Mutating a minibinder against a Thermicanus sporulation lipoprotein

The target, a YhcN/YlaJ family lipoprotein or one domain of it: MRILFLTLSLLLLLTGCNPKPDGKTEAAQKLKCDQFYIREEEVEKEAISLAKKISGVDEATAVVLKENTKRKIVVGVKVSNFNRLRMKGIRKEIYEDLEAKYKDGEIHVSTDAKVYKEIETLQKKGTPGSKEESCNQKKELKKIEKDMKG

The starting 92-residue binder: SEEEELKKLVIKAVRAALKAEGYPEDTKVKAKLAGSGKHKVFEVQITPAGGDEDDDENNEYLVAVLKKKKGKDKPLPAYQLWEISLEDYKNN

Modelled complex:
Amino acid sequence: MRILFLTLSLLLLLTGCNPKPDGKTEAAQKLKCDQFYIREEEVEKEAISLAKKISGVDEATAVVLKENTKRKIVVGVKVSNFNRLRMKGIRKEIYEDLEAKYKDGEIHVSTDAKVYKEIETLQKKGTPGSKEESCNQKKELKKIEKDMKG
Amino acid sequence: SEEEELKKLVIKAVRAALKAEGYPEDTKVKAKLAGSGKHKVFEVQITPAGGDEDDDENNEYLVAVLKKKKGKDKPLPAYQLWEISLEDYKNN
């Protein structure tokens, strides 16, 4: 059964696929784009709303990317100046609330201002309109995750 | 509603693709809106006739992406306003 869908998708890929990149691409930047990654915008709205309910959160943004049955939920928050000493507690509350609601979710929460901007920029791109764009957004999200780790 | 109209359009497109691939005509097709910002994205579930839809081992999945055609607007029917692509989706 999957072979028949691969045949259909292969026809589409052959018309748009270049077997050799322009020669300027680093090997680490060659991304296999073998599926569409879904932006779950309703889940993003719910995550933003949940984060904003936490005392000390001024603003929130979120990107949710689904592959297979797994959700990756990436949340950025701006914490008020009076609550800067509570940042770890705020991240933990948001994480626990999201984990309770999205049991299969891989959840990442950041209070870092630079990371907030990166998540917000990606969030504003919205649902991708092509398989290639969806794979580019996955790459952007992976970079954001690395920046969250330091 | 627009969502229901687009869902019907997606299911029709998927059934045409399945027929072209030699799937039985009684194959079950369901579509769920997953993303709706700038584009519309449907997660599509395909189940053999007689298969249990709740058993993921029986199901195949793909993604339908709808882009609004440039310069097209209502009152045109949805099939004239929207361009549909079928994309791979990994199944587990």
């Amino acid at each position: 059964m999957r072979i028949l869908f691969l045949t259909l998708s292969l026809l589409l890929l052959l018309t748009g696929c270049n077997p050799k990149p322009d020669g300027k691409t680093e090997a680490a930047q060659k991304l296999k784009c073998d599926q569409f990654y879904i932006r779950e915008e309703e889940v993003e709205k719910e995550a933003i709303s949940l984060a904003k309910k936490i005392s000390g959160v001024d603003e929130a943004t979120a990107v949710v990317l689904k592959e297979n049955t797994k959700r990756k939920i990436v949340v950025g928050v701006k914490v008020s100046n009076f609550n800067r000493l509570r940042m770890k507690g705020i991240r933990k509350e948001i994480y626990e609330d999201l984990e309770a609601k999205y049991k299969d979710g891989e959840i990442h929460v950041s209070t870092d201002a630079k990371v907030y901007k990166e998540i917000e920029t990606l969030q504003k791109k919205g649902t991708p309109g092509s398989k290639e764009e969806s794979c580019n957004q996955k790459k952007e999200l992976k970079k954001i995750e690395k920046d969250m780790k330091g | 509603s627009e969502e229901e109209e687009l869902k019907k359009l997606v299911i029709k497109a998927v059934r045409a693709a399945l027929k072209a691939e030699g799937y039985p005509e009684d194959t079950k097709v369901k579509a769920k809106l997953a993303g709706s910002g700038k584009h519309k994205v449907f997660e599509v579930q395909i189940t053999p006739a007689g298969g249990d839809e709740d058993d993921d081992e029986n199901n195949e999945y793909l993604v339908a992406v709808l882009k609004k055609k440039k310069g097209k607007d209502k009152p045109l029917p949805a099939y004239q306003l929207w361009e549909i692509s079928l994309e791979d989706y990994k199944n587990n």

The site centred on two target loops, one carrying Phe36 and Ile38 and the other Thr127, Pro128 and Gly129, with Lys66 on a nearby strand. All structures and binding effects here were computed, not measured. Each variant was compared with the parent sequence, the best design so far. Mutated residues always belong to the binder, and their contact partners to the target.

1. Leu86Tyr, Glu87Tyr and Asp88His altered a strand where Leu86 grazed target Leu8, Glu87 lay against Phe36, and Asp88 paired backbones with Phe36 and formed a salt bridge with Lys131. Computed binding went down. The variant had no reliable pose, leaving the cause unclear.

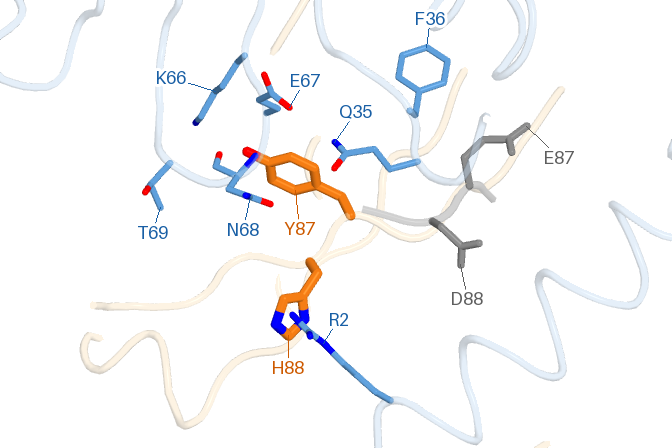
Glu87Tyr and Asp88His overlaid on the parent pose near target Gln35 and Phe36, with old side chains gray, new ones orange and target residues blue. Throughout, dashed lines are the polar contacts of just the one model drawn; the description keeps to bonds found in a majority of the models.

2. Gly37Ser, Val63Ala and Glu87Tyr replaced a loop glycine that brushed target Glu41, a strand valine against Phe36 and Ile38, and the glutamate against Phe36. The variant was more likely to bind, by the model, and became the parent. In a shifted pose, Ser37 hydrogen-bonded to target Glu41 and the Thr127 backbone, Ala63 kept the valine's partners, and Tyr87 touched Phe36 and Lys131. Both the new hydroxyl and the aromatic ring plausibly helped.

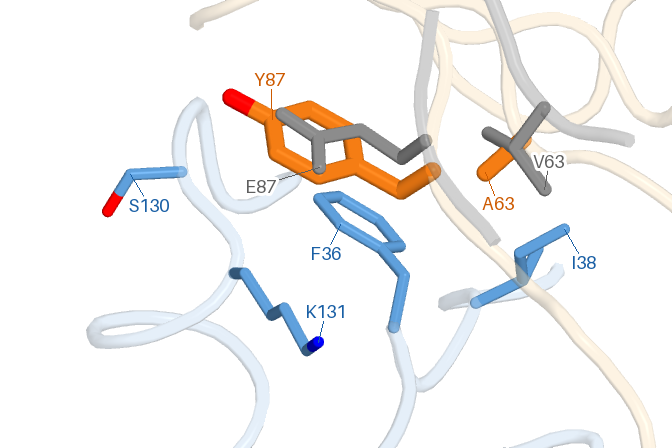
Glu87Tyr and Val63Ala near target Phe36, Ile38 and Lys131.

3. Tyr61His changed a strand residue resting on target Thr69. It was predicted to be neutral and was not kept. Histidine also reached Thr69, suggesting that a smaller ring sufficed, although binder Lys67 lost its hydrogen bond to the Gly129 backbone.

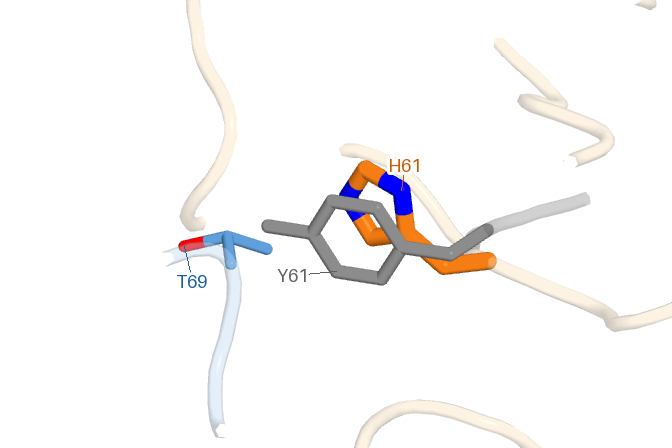
Tyr61His beside target Thr69.

4. Tyr61Arg, Lys67His and Asp88His replaced the tyrosine on target Thr69, the lysine that touched and hydrogen-bonded to Gly129, and the aspartate backbone-paired with Phe36. Computed binding went up, and all three were carried forward. The pose moved: Arg61 stayed on Thr69, His67 kept the hydrogen bond, and His88 merely skimmed Gln35. Binder His39 gained contact with Thr127, but the contacts did not clearly explain the improvement.

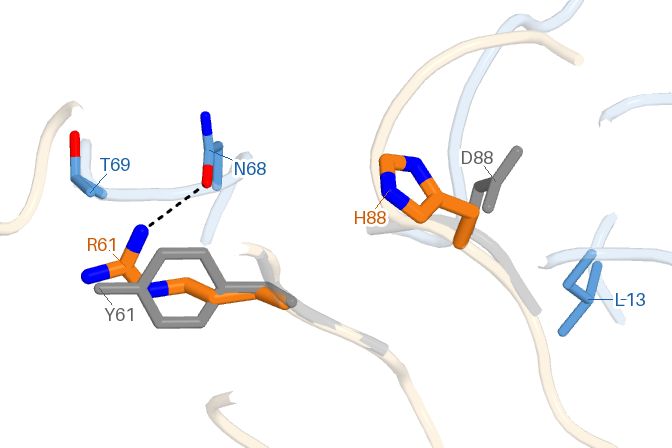
Tyr61Arg and Asp88His with target Leu13, Asn68 and Thr69, the old binder overlaid on the new pose.

5. Glu43Leu and Arg61Asn came next. Glu43, on a strand, touched target Ile38 and formed a salt bridge with Lys66, though it sat near the like-charged Glu40; Arg61 rested on Thr69. The pair was predicted to be strongly deleterious. No dependable pose emerged. Leucine cannot balance the charge of Lys66, a likely cost, but the shorter Asn61 may have contributed.

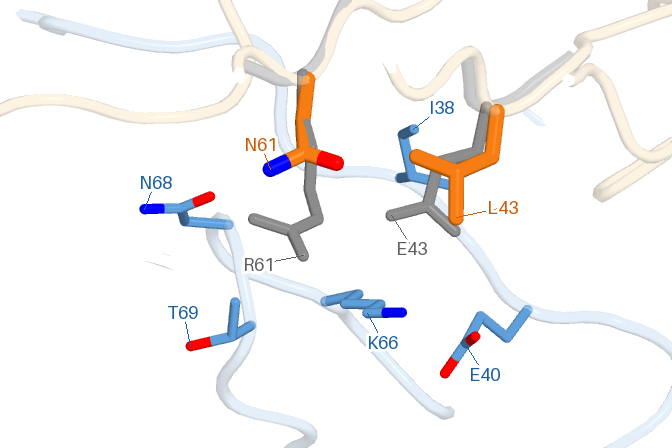
Glu43Leu and Arg61Asn overlaid on the parent pose near target Ile38, Lys66 and Thr69.

6. Leu18Ile, Ser37Ala and Asp56Glu changed a helix residue without steady target contact, the serine bonded to target Glu41 and Thr127, and a loop aspartate on Thr69. By the model, this variant was far less likely to bind. It could not be placed reliably. Alanine lacks serine's hydrogen-bonding hydroxyl, making it the leading suspect.

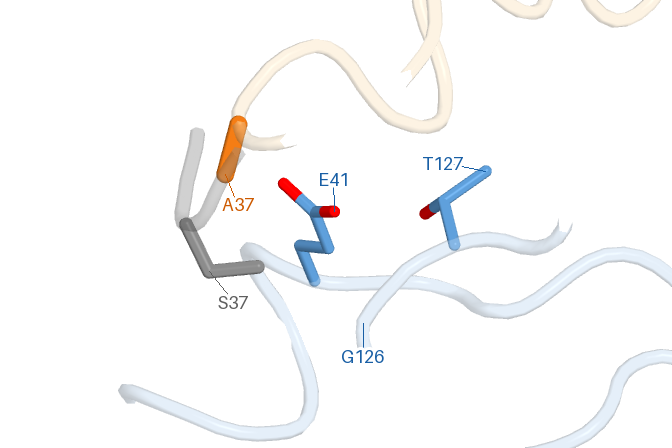
Ser37Ala near target Glu41, Gly126 and Thr127.

7. Ser37Gly, His39Tyr and His88Asp replaced that same serine, a loop histidine lying along target Thr127 to Gly129, and the histidine skimming Gln35. Computed binding fell sharply. In an altered pose, Gly37 held no steady contact, Tyr39 reached only Gly129, and Asp88 still just brushed Gln35. Binder Lys38 also left Gly126. A looser grip on this target loop probably explained the fall.

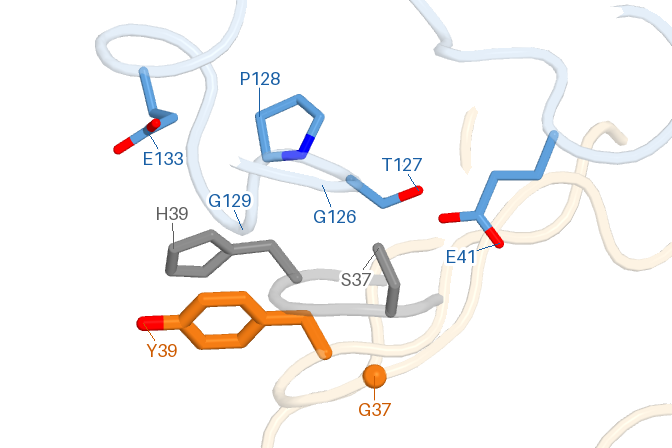
His39Tyr and Ser37Gly near target Glu41 and Thr127 to Gly129.

8. Tyr89Thr shortened a loop residue that lay against target Ile38, Glu67 and Asn68. The mutation was predicted to be beneficial and joined the parent sequence. Thr89 kept the Ile38 contact, while its backbone hydrogen-bonded to Gln35 and the Asn68 backbone. As the pose shifted, binder His88 paired backbones with Phe36 and Lys90 reached Asn68. The smaller side chain seemed to let the main chains approach each other.

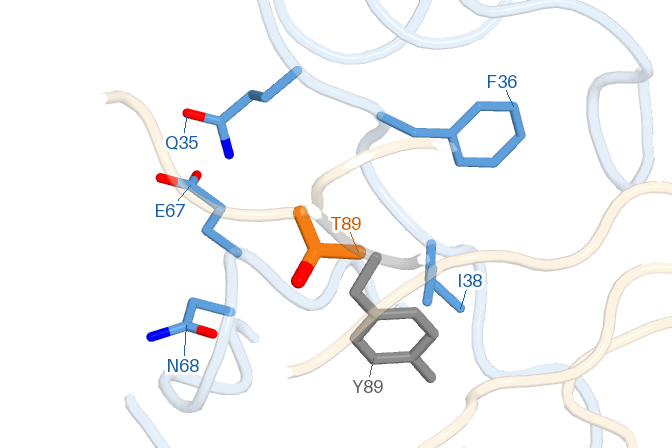
Tyr89Thr among target Gln35, Phe36, Ile38 and Asn68.

9. Gly35His, Ser36Lys and Glu83Gln were combined. Gly35 lightly touched target Arg39, Glu41 and Thr127, the Ser36 backbone hydrogen-bonded to Glu41, and Glu83 grazed Asn18 and Lys20. The model made binding much less likely. Without a trustworthy pose the cause was uncertain, though larger side chains at 35 and 36 might have crowded the approach to Glu41.

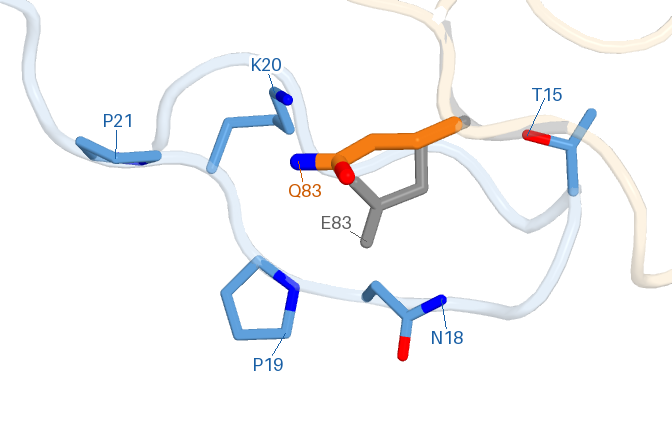
Glu83Gln overlaid on the parent pose near target Asn18 and Lys20.

10. Ser36Thr and Pro48Ile changed the serine bonded to target Glu41 and a loop proline touching Met1. Together they were predicted to be deleterious. Thr36 kept the backbone bond, but Ile48 had no steady partner. The pose shifted, separating binder Asp56 from Thr69 and Thr89 from Gln35, and bringing binder Lys32 near the like-charged Arg71. Either threonine's branching or the loss of proline's rigidity could have been responsible.

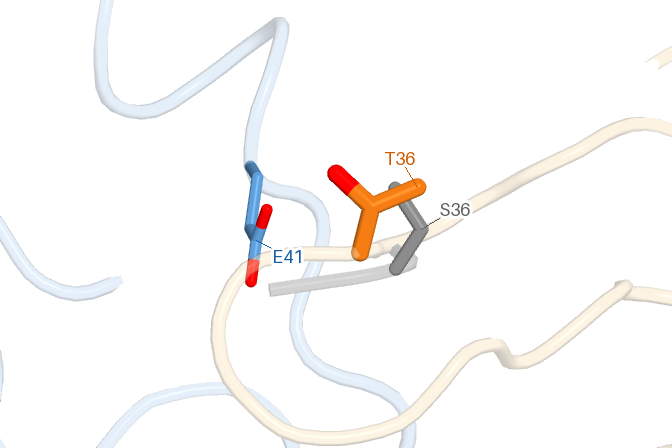
Ser36Thr beside target Glu41.

11. His39Phe and Ile84Met replaced the histidine, then backbone-paired with target Thr127 and touching Pro128 and Gly129, and a strand isoleucine on Leu13. Computed binding declined. Phe39 kept Pro128 and Gly129 but lost the Thr127 bond in a shifted pose, and Met84 made only glancing contacts. A larger, nonpolar ring may have fitted this loop poorly, although the methionine could share the blame.

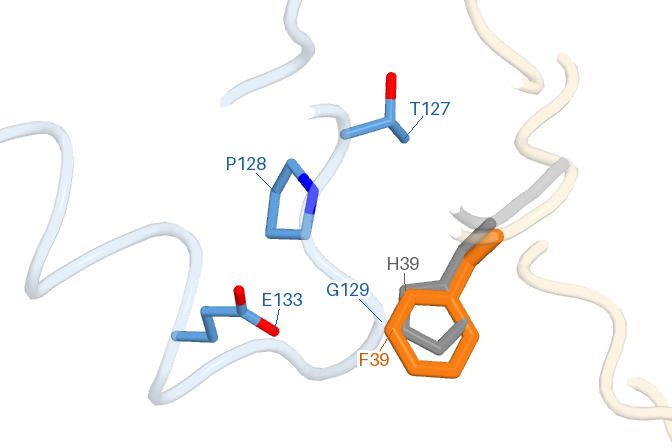
His39Phe along target Thr127, Pro128 and Gly129.

12. His39Lys, Glu83Arg and Ile84Gly altered the histidine on the target's Thr127 loop, the glutamate near Lys20, and the isoleucine on Leu13. The prediction was strongly deleterious. No convincing pose was found. Arginine might have repelled target Lys20, glycine tends to destabilize strands, and lysine may have been too long for position 39.

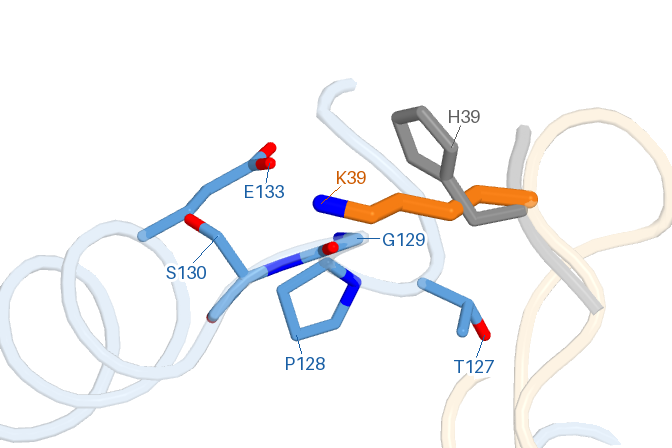
His39Lys overlaid on the parent pose near target Thr127 to Gly129 and Glu133.

13. Ala34Phe, Trp82Arg and His88Leu changed strand residues: Ala34 paired backbones with target Glu41, Trp82 had no steady partner, and His88 touched Phe5 and paired backbones with Phe36. Computed binding dropped steeply. Phe34 lay against Ile38, Glu40 and Lys66, while Arg82 and Leu88 barely reached the target. Both backbone pairings disappeared, as did binder Ser36's bond to Glu41, and the added packing apparently could not compensate.

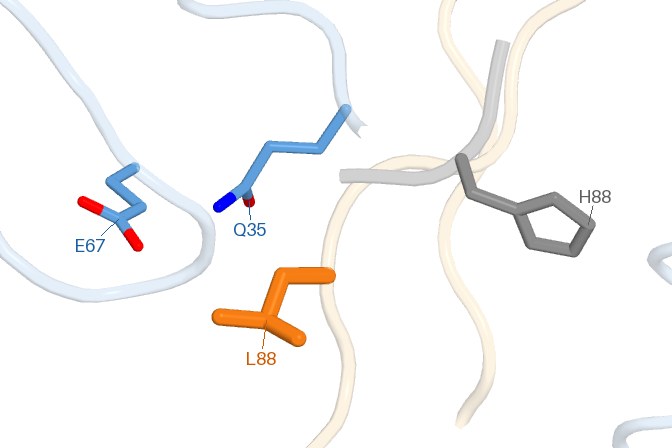
His88Leu near target Gln35 and Glu67, the old binder overlaid on the new pose.

14. Leu18Ile and Arg61Phe replaced the helix leucine, still without steady target contact, and the arginine that touched target Thr69 near the positive Lys66. This variant was more likely to bind, by the model, and became the parent. Phe61 kept the Thr69 contact without the charge repulsion, a plausible benefit, while Ile18 remained off the interface. With the pose adjusted, binder Thr89 reached Phe36 and Lys90 reached Thr69, although Lys38 lost a salt bridge to Glu133.

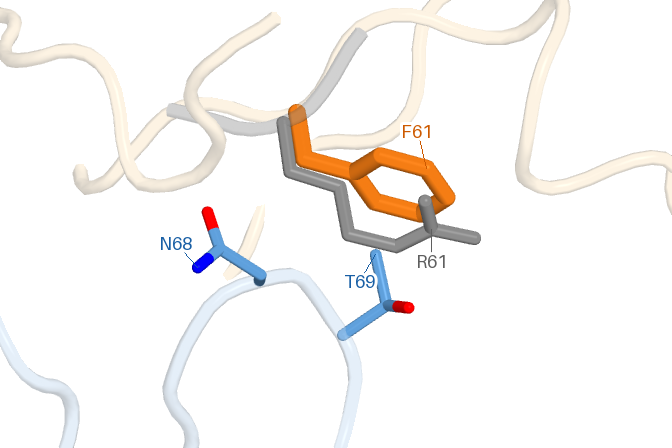
Arg61Phe near target Asn68 and Thr69.

15. His39Asn changed the histidine lying along target Thr127, Pro128 and Gly129. Computed binding stayed about level, so the parent was retained. Asn39 touched the same residues and hydrogen-bonded to the Thr127 backbone, suggesting that a compact polar amide could stand in for histidine.

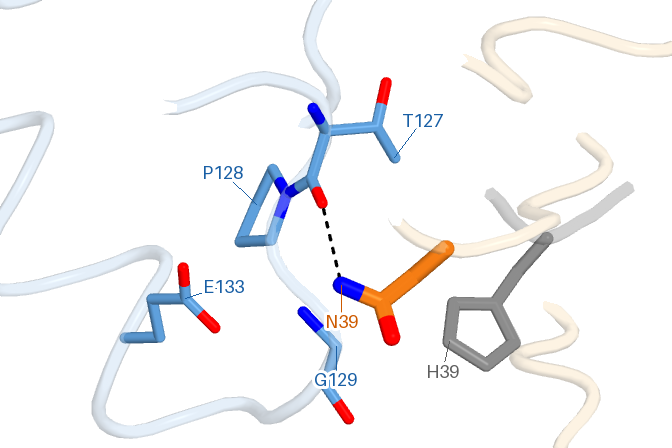
His39Asn along target Thr127, Pro128 and Gly129.

16. Ala34Tyr, Tyr87Gln and Lys90Ala replaced the alanine backbone-paired with target Glu41, the tyrosine on Phe36 and Lys131, and the lysine on Asn68 and Thr69. They were predicted to be severely deleterious. The variant lacked a reliable pose. Bulk at 34 may again have obstructed backbone pairing, while the other mutations removed packing surface.

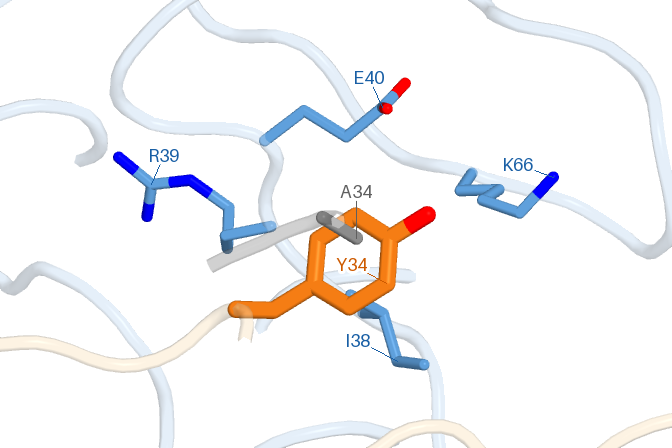
Ala34Tyr near target Ile38, Arg39, Glu40 and Lys66.

The best design was variant 14: SEEEELKKLVIKAVRAAIKAEGYPEDTKVKAKLAGSSKHKVFEVQITPAGGDEDDDENNEFLAAVLHKKKGKDKPLPAYQLWEISLYHTKNN

It carried Leu18Ile, Gly37Ser, Tyr61Phe, Val63Ala, Lys67His, Glu87Tyr, Asp88His and Tyr89Thr. By the model, it was far more likely to bind than the starting design, and its interface was predicted with confidence.

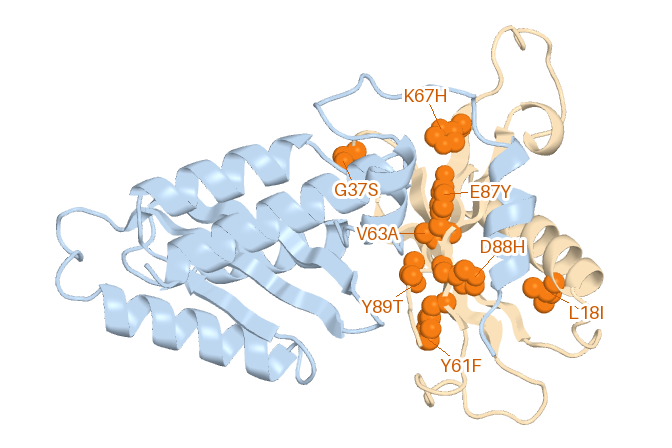
The final complex, with the target pale blue, the binder pale orange and side chains differing from the start as orange spheres.

The predictions favored a binder that covered target Phe36 and Ile38 and made backbone hydrogen bonds on either side. Binder Val41, Ala63, Val65 and Tyr87 supplied the nonpolar cover. Ala34 and Ser36 bonded to target Glu41, His88 to Phe36, and Thr89 to Asn68, with threonine preferred over tyrosine at 89. The target's Thr127 loop was best matched by serine at binder position 37 and a compact polar residue, histidine or asparagine, at 39. Near target Lys66, the favored arrangement was an acidic residue at 43 and an uncharged ring at 61, resting on Thr69.

The predictions argued against bulk at binder positions 34 to 36, loss of the hydroxyl at 37, large aromatics or lysine at 39, and loss of the charge at 43. These warnings remained inferences, because each came from variants carrying several mutations.